User: My starting design is a 92-residue minibinder against a DUF3211 domain-containing protein from Sulfolobaceae. How does it sit?

Target: MEITFSTQHNIQALAKILSDPIFTLYKILGAETVSVNGNEFDALISLGVTSLILHGTVYVGNNKVSYKFYSVGTQKGEGGVLEFDLFKEGEIRLIVEFEGRFASFIKFSLRRKIEKNIKRFDEEVRLERIKRKI

Binder: HRFTRRDDERDRRIERRLDAANARFVARLARSDDPEELTRAFGRYVRANKRLLRRVKNERRKQRQAARFFRLAKPHAEVIDRARARAERRRQ

The predicted pose of the binder on its target:
Amino acid sequence: MEITFSTQHNIQALAKILSDPIFTLYKILGAETVSVNGNEFDALISLGVTSLILHGTVYVGNNKVSYKFYSVGTQKGEGGVLEFDLFKEGEIRLIVEFEGRFASFIKFSLRRKIEKNIKRFDEEVRLERIKRKI
Amino acid sequence: HRFTRRDDERDRRIERRLDAANARFVARLARSDDPEELTRAFGRYVRANKRLLRRVKNERRKQRQAARFFRLAKPHAEVIDRARARAERRRQ
């Protein structure tokens, strides 16, 4: 699943901010709770009446930020990827993949959360850049 | 300053309720090996933690309790995974 949206922020600021699980998981994915240890993270996400617990790692590449994760307390082998492609100035290409027992429902629910949250993306990044003085 | 003491007492009550929710789930893990029953119990445990963590006012306490929640939830999920594997082997 792919979501493309516009941004006014430069690639360097985006890479730095999007690689922070505290920003990305709370502001883009709508997580209720996030805990970070180094490049590893845990996140709790509400999907209506159910909840999803993710454990994963952040990878930063050349103009790319990847979140690779698996779900906790569900079918083994459930997991996915949240990847930000920043190669085109002024545009973010967001790739969302999820494999598992309820993959279609989970992807749909994540898409809705992301589409809602990206409406304020540039404003949230602006505020974050002020906090970090970048 | 008086809000800080009241807030701290409230947070401690919430932390005791978090302890109770974890203990209830651990007790269920000890009593059952049915993967569907354990999955439902895990859902209740997660929901209880979500509701209670929202109410913690002190940000440092909330972060510690969130980290504790994730540390406890992962090994409990392994127990559920083992129960699933056993059930799958019996079908073969």
């Amino acid at each position: 699943m792919e979501i493309t949206f516009s941004t006014q922020h430069n690639i360097q600021a985006l890479a730095k901010i999007l690689s922070d699980p505290i920003f990305t998981l709370y502001k883009i994915l709508g997580a209720e709770t996030v805990s970070v240890n180094g490049n590893e993270f845990d996140a709790l996400i509400s999907l209506g009446v159910t909840s999803l617990i993710l454990h994963g790692t952040v990878y930063v590449g050349n103009n790319k930020v990847s979140y690779k994760f698996y779900s906790v307390g569900t079918q083994k082998g459930e997991g996915g990827v949240l990847e930000f492609d920043l190669f085109k100035e002024g545009e973010i290409r967001l790739i969302v993949e999820f494999e598992g027992r309820f993959a279609s429902f989970i992807k749909f629910s994540l898409r809705r959360k992301i589409e809602k949250n990206i409406k304020r993306f540039d404003e949230e990044v602006r505020l974050e850049r002020i906090k970090r003085k970048i | 300053h008086r809000f800080t003491r009241r807030d701290d007492e409230r947070d401690r009550r919430i932390e005791r309720r978090l302890d109770a929710a974890n203990a209830r789930f651990v007790a269920r893990l000890a009593r059952s090996d049915d993967p569907e029953e354990l999955t439902r119990a895990f859902g209740r445990y997660v929901r209880a933690n979500k509701r209670l963590l929202r109410r913690v006012k002190n940000e440092r306490r909330k972060q510690r309790q969130a980290a504790r929640f994730f540390r406890l939830a992962k090994p409990h999920a392994e127990v559920i995974d083992r129960a699933r594997a056993r059930a799958e082997r019996r079908r073969q």

Reply: Helices 2 and 3 lie across the target's strands. Binder F42, V46, F69 and F70 surround target I53, while binder R54 and K74 form salt bridges with target E32 and D42, respectively. All structures and binding outcomes here are computed, not measured.

User: In helix 3, F70 covers target T33, S35, D42, A43, L44 and I53, and K74 pairs with target D42. Claim: F70M with K74L binds better. Agree?

Reply: Disagree; predicted binding is far worse. No reliable pose emerges, perhaps because the ring and the salt bridge disappear together.

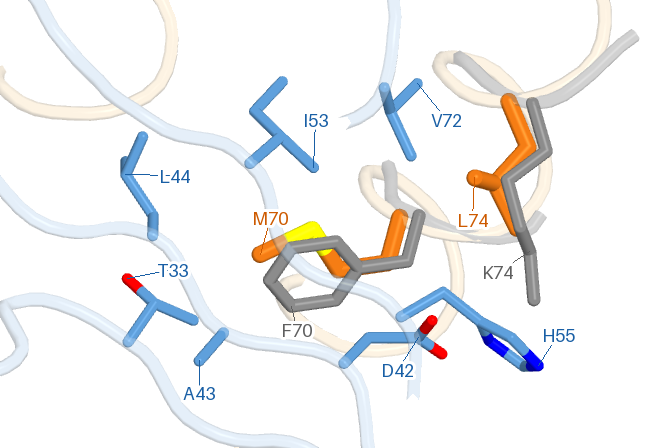
F70M and K74L appear with target D42, L44, I53 and H55, with old side chains gray, new ones orange and target residues blue. These views use one predicted model apiece and draw its polar contacts as dashes; some don't hold up in repeat predictions, and the text doesn't count them.

User: Helix 3's A67 and A73 graze target S35 and V72, respectively. Which way does A67Y with A73D shift affinity?

Reply: Sharply downward, by prediction. The binder finds no convincing placement; added bulk or charge could be responsible.

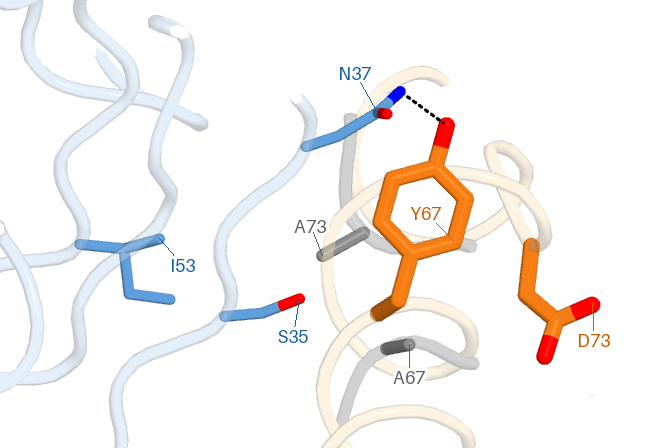
A67Y and A73D are shown with target S35, N37 and I53.

User: Helix 1's A21 lacks steady contact, helix 2's K50 hydrogen-bonds to target S46 and S51, and K74 bridges to target D42. With A21V, K50A and K74R, do we lose affinity?

Reply: No, predicted affinity rises greatly, making this the incumbent, the design we build on. A50 only brushes the target. R74 keeps the bridge and hydrogen-bonds to target H55, and binder R84 gains a bond to target G73's backbone. Arginine's extra donors may help, but no substitution is isolated.

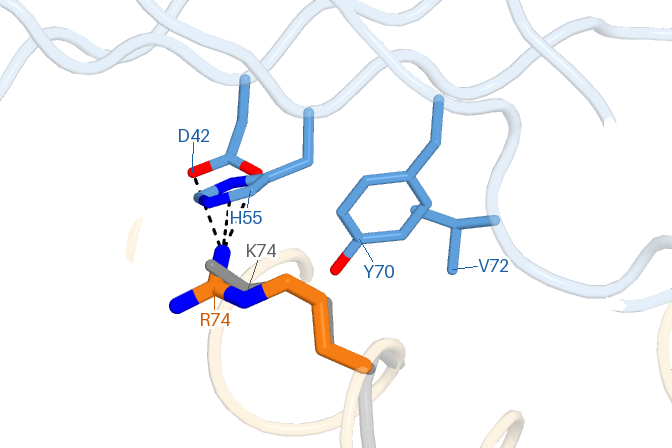
K74R is shown with target D42, H55, Y70 and V72.

User: Helix 2's F42 rests against target I53, V72 and G73. Your call on F42H: keep, cut or indifferent?

Reply: Cut; modelled binding worsens. Histidine only skims those residues, probably being too small and polar for this greasy patch.

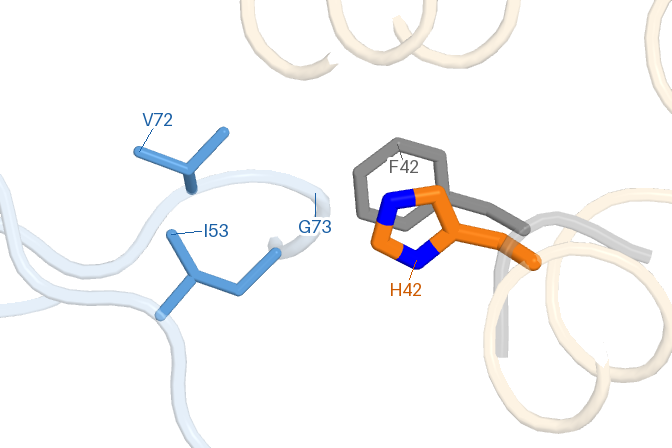
F42H is shown with target I53, V72 and G73.

User: A67 grazes target S35, F70 covers the strands, and helix 3's D81 brushes target T74 and K76. Claim: A67Y, F70R and D81Y together beat the incumbent.

Reply: Disagree; expected binding is much weaker, with no dependable pose. Burying arginine against target L44 and I53 is one plausible cost.

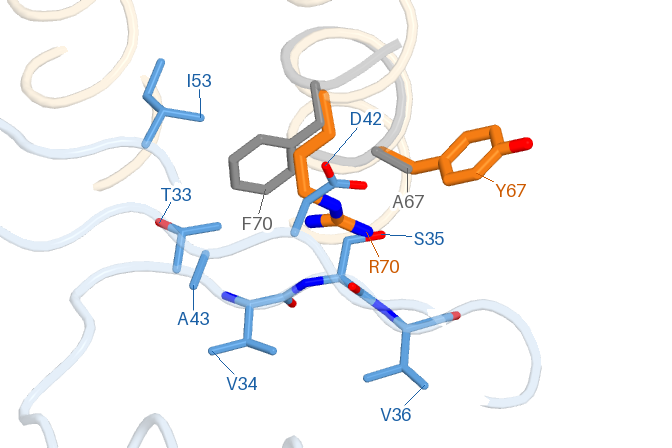
F70R and A67Y are overlaid on the earlier pose, near target T33, S35, D42 and I53.

User: A50 grazes target E32 and L44, and helix 3's A77 contacts target V72. Predict the direction for A50M with A77F.

Reply: Downward; affinity likely drops steeply. M50 reaches target T33 and L44, and F77 takes target V72 and G73, which binder F42 loses. The larger residues may displace useful packing.

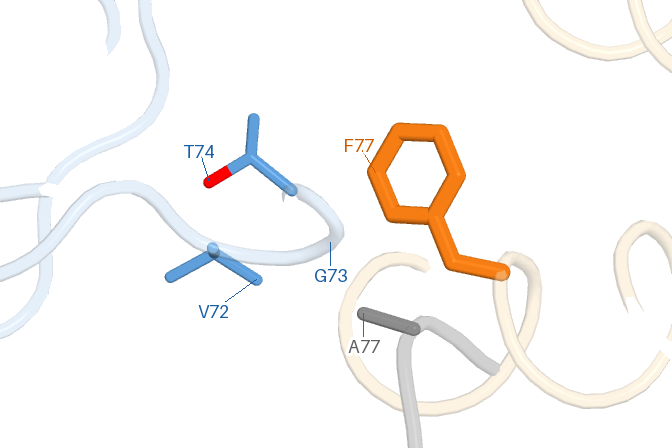
A77F is shown with target V72, G73 and T74.

User: If F70N alone replaces the ring over target L44 and I53, do we lose affinity?

Reply: Yes, predicted affinity falls heavily, and no pose is trustworthy. Small, polar asparagine presumably cannot replace that broad hydrophobic contact.

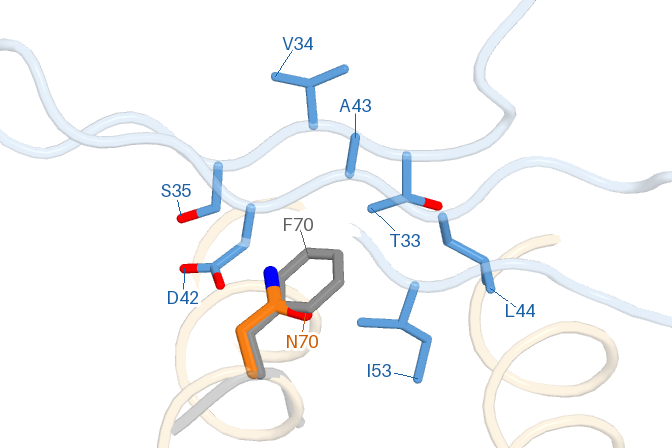
F70N is overlaid on the earlier pose, near target S35, D42, L44 and I53.

User: Keep or cut F42V, again at the ring touching target I53, V72 and G73?

Reply: Cut; computed binding is far worse. V42 makes no steady contact, the pose shifts, and binder V46 and F69 slide from target I53 to L44. Hydrophobicity without reach seems insufficient.

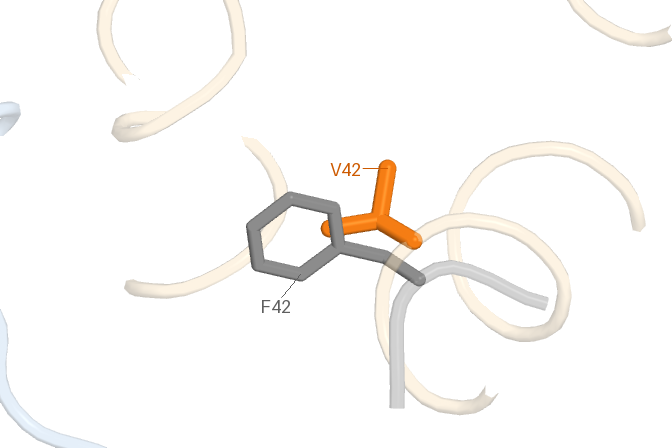
F42V is shown with the old binder laid onto the new pose.

User: Helix 2's R47 lightly touches target V49 and S51. Claim: R47N binds better.

Reply: Agree; predicted binding improves, giving a new incumbent. N47 hydrogen-bonds to target S51's backbone, and binder V46 and A50 settle against target S51 and L44. The shorter side chain may seat the helix better, although F42 loses target I53 and R74 its bond to target H55.

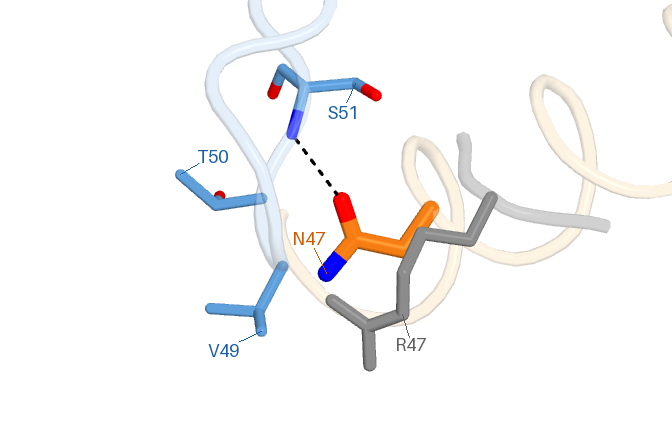
R47N is shown with target V49, T50 and S51.

User: Helix 2's E36 pairs with target R101, and helix 3's F69 leans on target I53. Where does E36R with F69D send affinity?

Reply: Far downward, in prediction, with no settled pose. Repulsion from target R101 and a charge beside hydrophobic I53 are both plausible causes.

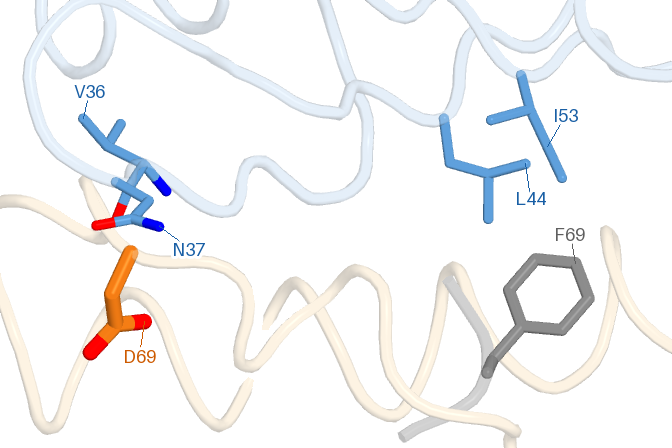
F69D is overlaid on the earlier pose, near target V36, N37, L44 and I53.

User: F42 contacts target V72 and G73. In helix 3, Q63 bonds to the target backbone at V34, and R84 at G73 and T74. Do F42L, Q63V and R84A cost affinity?

Reply: Yes, the expected loss is large, and placement becomes uncertain. Valine and alanine side chains cannot hydrogen-bond, which may compound the ring's removal.

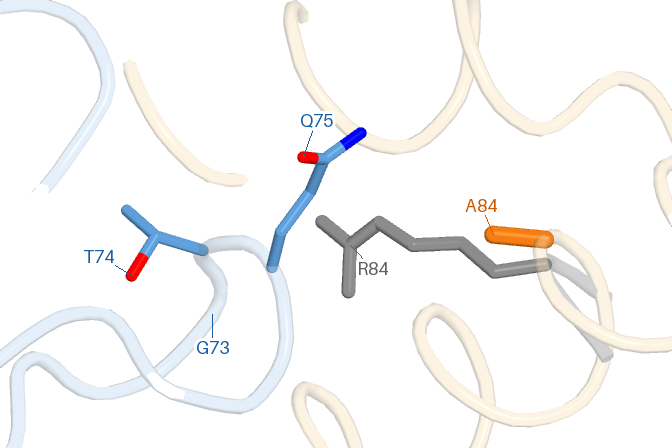
R84A is overlaid on the earlier pose, near target G73, T74 and Q75.

User: D81 only brushes target T74. Your call on D81T?

Reply: Cut; modelled binding worsens greatly. T81 has no steady contact, and binder R84 loses its bonds to target G73 and T74. Aspartate, one helical turn away, may hold that arginine in position.

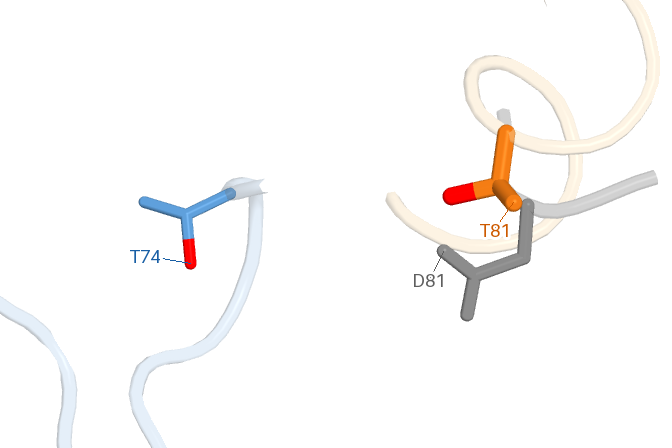
D81T is shown with target T74.

User: F69 touches target I53, while helix 3's P75 has no steady contact. Claim: F69L with P75G beats the incumbent.

Reply: Agree; it is predicted to bind better, and both carry forward. L69 still touches target I53, V46 gains target L52, and R54 bonds to target S51. Leucine may fit better, or removing proline may relax the helix.

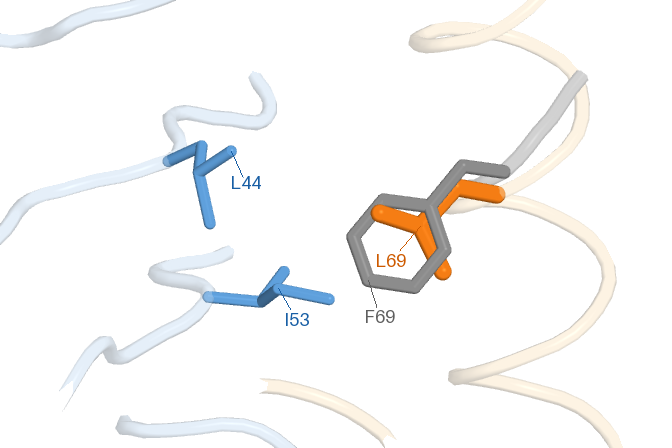
F69L is shown with target L44 and I53.

User: E36 forms a salt bridge with target R101. Predict the direction for E36D.

Reply: Neither; affinity is likely about unchanged, so the incumbent stays. The shorter D36 hardly reaches target R101, while R54 gains a bond to target S46. The bridge seems dispensable.

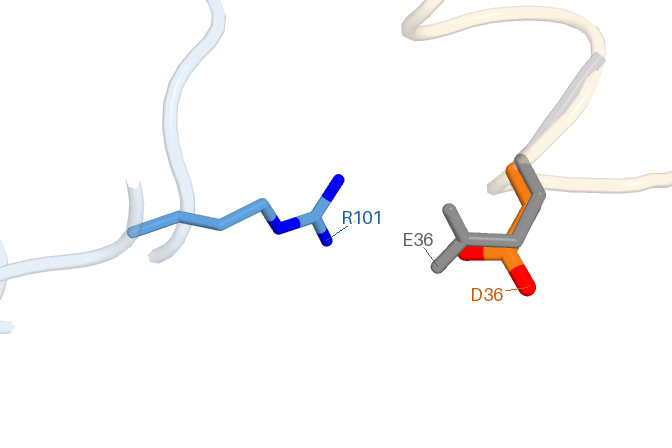
E36D is shown with target R101.

User: F70 now covers target S35, D42, A43, L44 and I53. With F70E, do we lose affinity?

Reply: Yes, predicted affinity plunges. E70 lies near target D42, so charge repulsion probably adds to the lost packing.

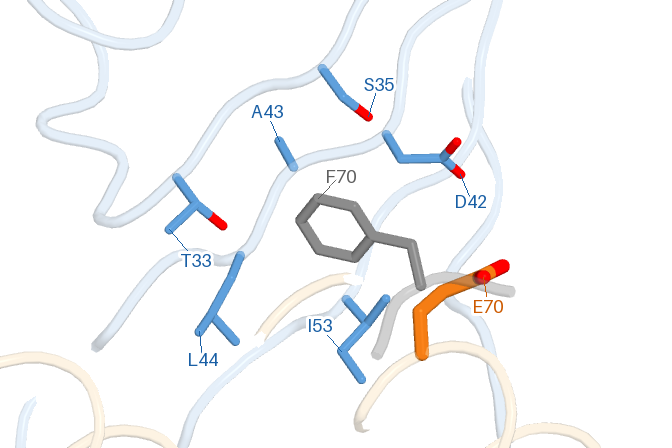
F70E is shown with target S35, D42, L44 and I53.

User: Q63 and R84 bond to the target backbone on either side of F70's patch. Keep or cut Q63I, F70N and R84Q?

Reply: Cut; computed binding is much worse, without a credible pose. F70N was damaging alone and may suffice to explain it.

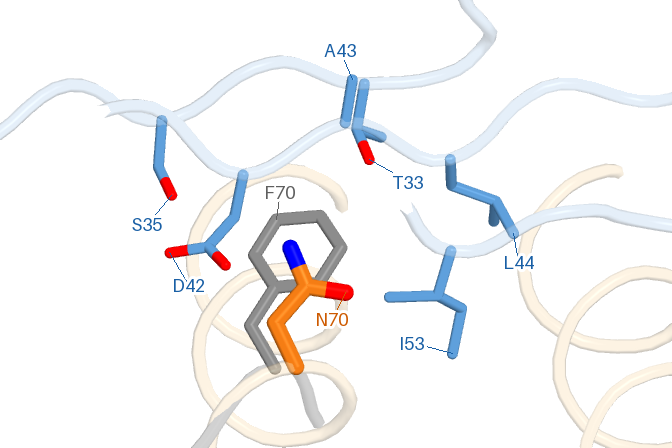
F70N is shown with target T33, D42, L44 and I53.

User: Helix 3's A66 touches target T33, R74 meets target D42, H55 and V72, and D81 grazes target T74. Claim: A66I, R74K and D81T improve binding.

Reply: Disagree; predicted binding is far weaker. I66 retains target T33, and K74 keeps only the salt bridge. D81T hurt alone, but R84's bonds survive here, so the cause is unclear.

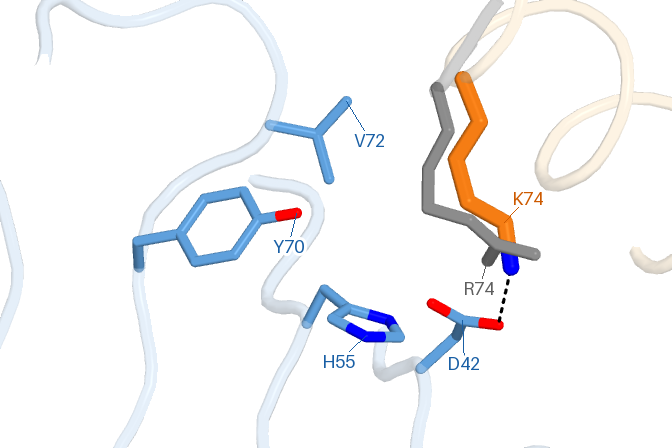
R74K is shown with target D42, H55, Y70 and V72.

User: Helix 1's T4 lacks steady contact, helix 2's V46 lies on target S51, L52 and I53, and N47 bonds to target S51. Which direction for T4R, V46L and N47R?

Reply: Downward; affinity likely drops. L46 keeps the same partners and R47 bonds to target G48's backbone instead, but binder R54, Q63 and L69 each lose a contact. Restoring arginine may undo the earlier gain.

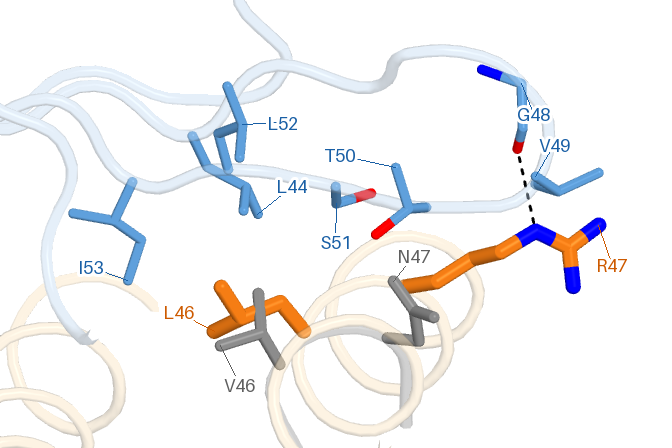
V46L and N47R are shown with target G48, V49, S51, L52 and I53.

User: Which design is best overall, and what does this target want?

Reply: The incumbent, carrying A21V, R47N, K50A, F69L, K74R and P75G, has a confidently modelled interface and is predicted to bind far better than the start.

Its sequence: HRFTRRDDERDRRIERRLDAVNARFVARLARSDDPEELTRAFGRYVNANARLLRRVKNERRKQRQAARLFRLARGHAEVIDRARARAERRRQ

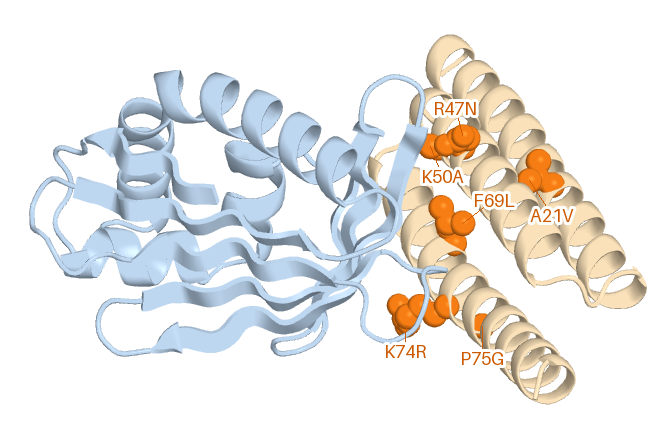
The final complex shows the target in pale blue and the binder in pale orange, with changed side chains as orange spheres.

The predictions favor phenylalanine at binder position 70, over target L44 and I53, and at 42, against target V72 and G73. Hydrophobic V46 and L69 complete the binder's core contact, with alanine at 50 and 77.

Around that core, they favor binder R74 and R54 opposite target D42 and E32, and binder N47, Q63 and R84 bonding to the target backbone, with D81 apparently supporting R84. They argue against polar or charged residues at binder position 70, smaller ones at 42, threonine at 81, and enlarging 50 and 77 together.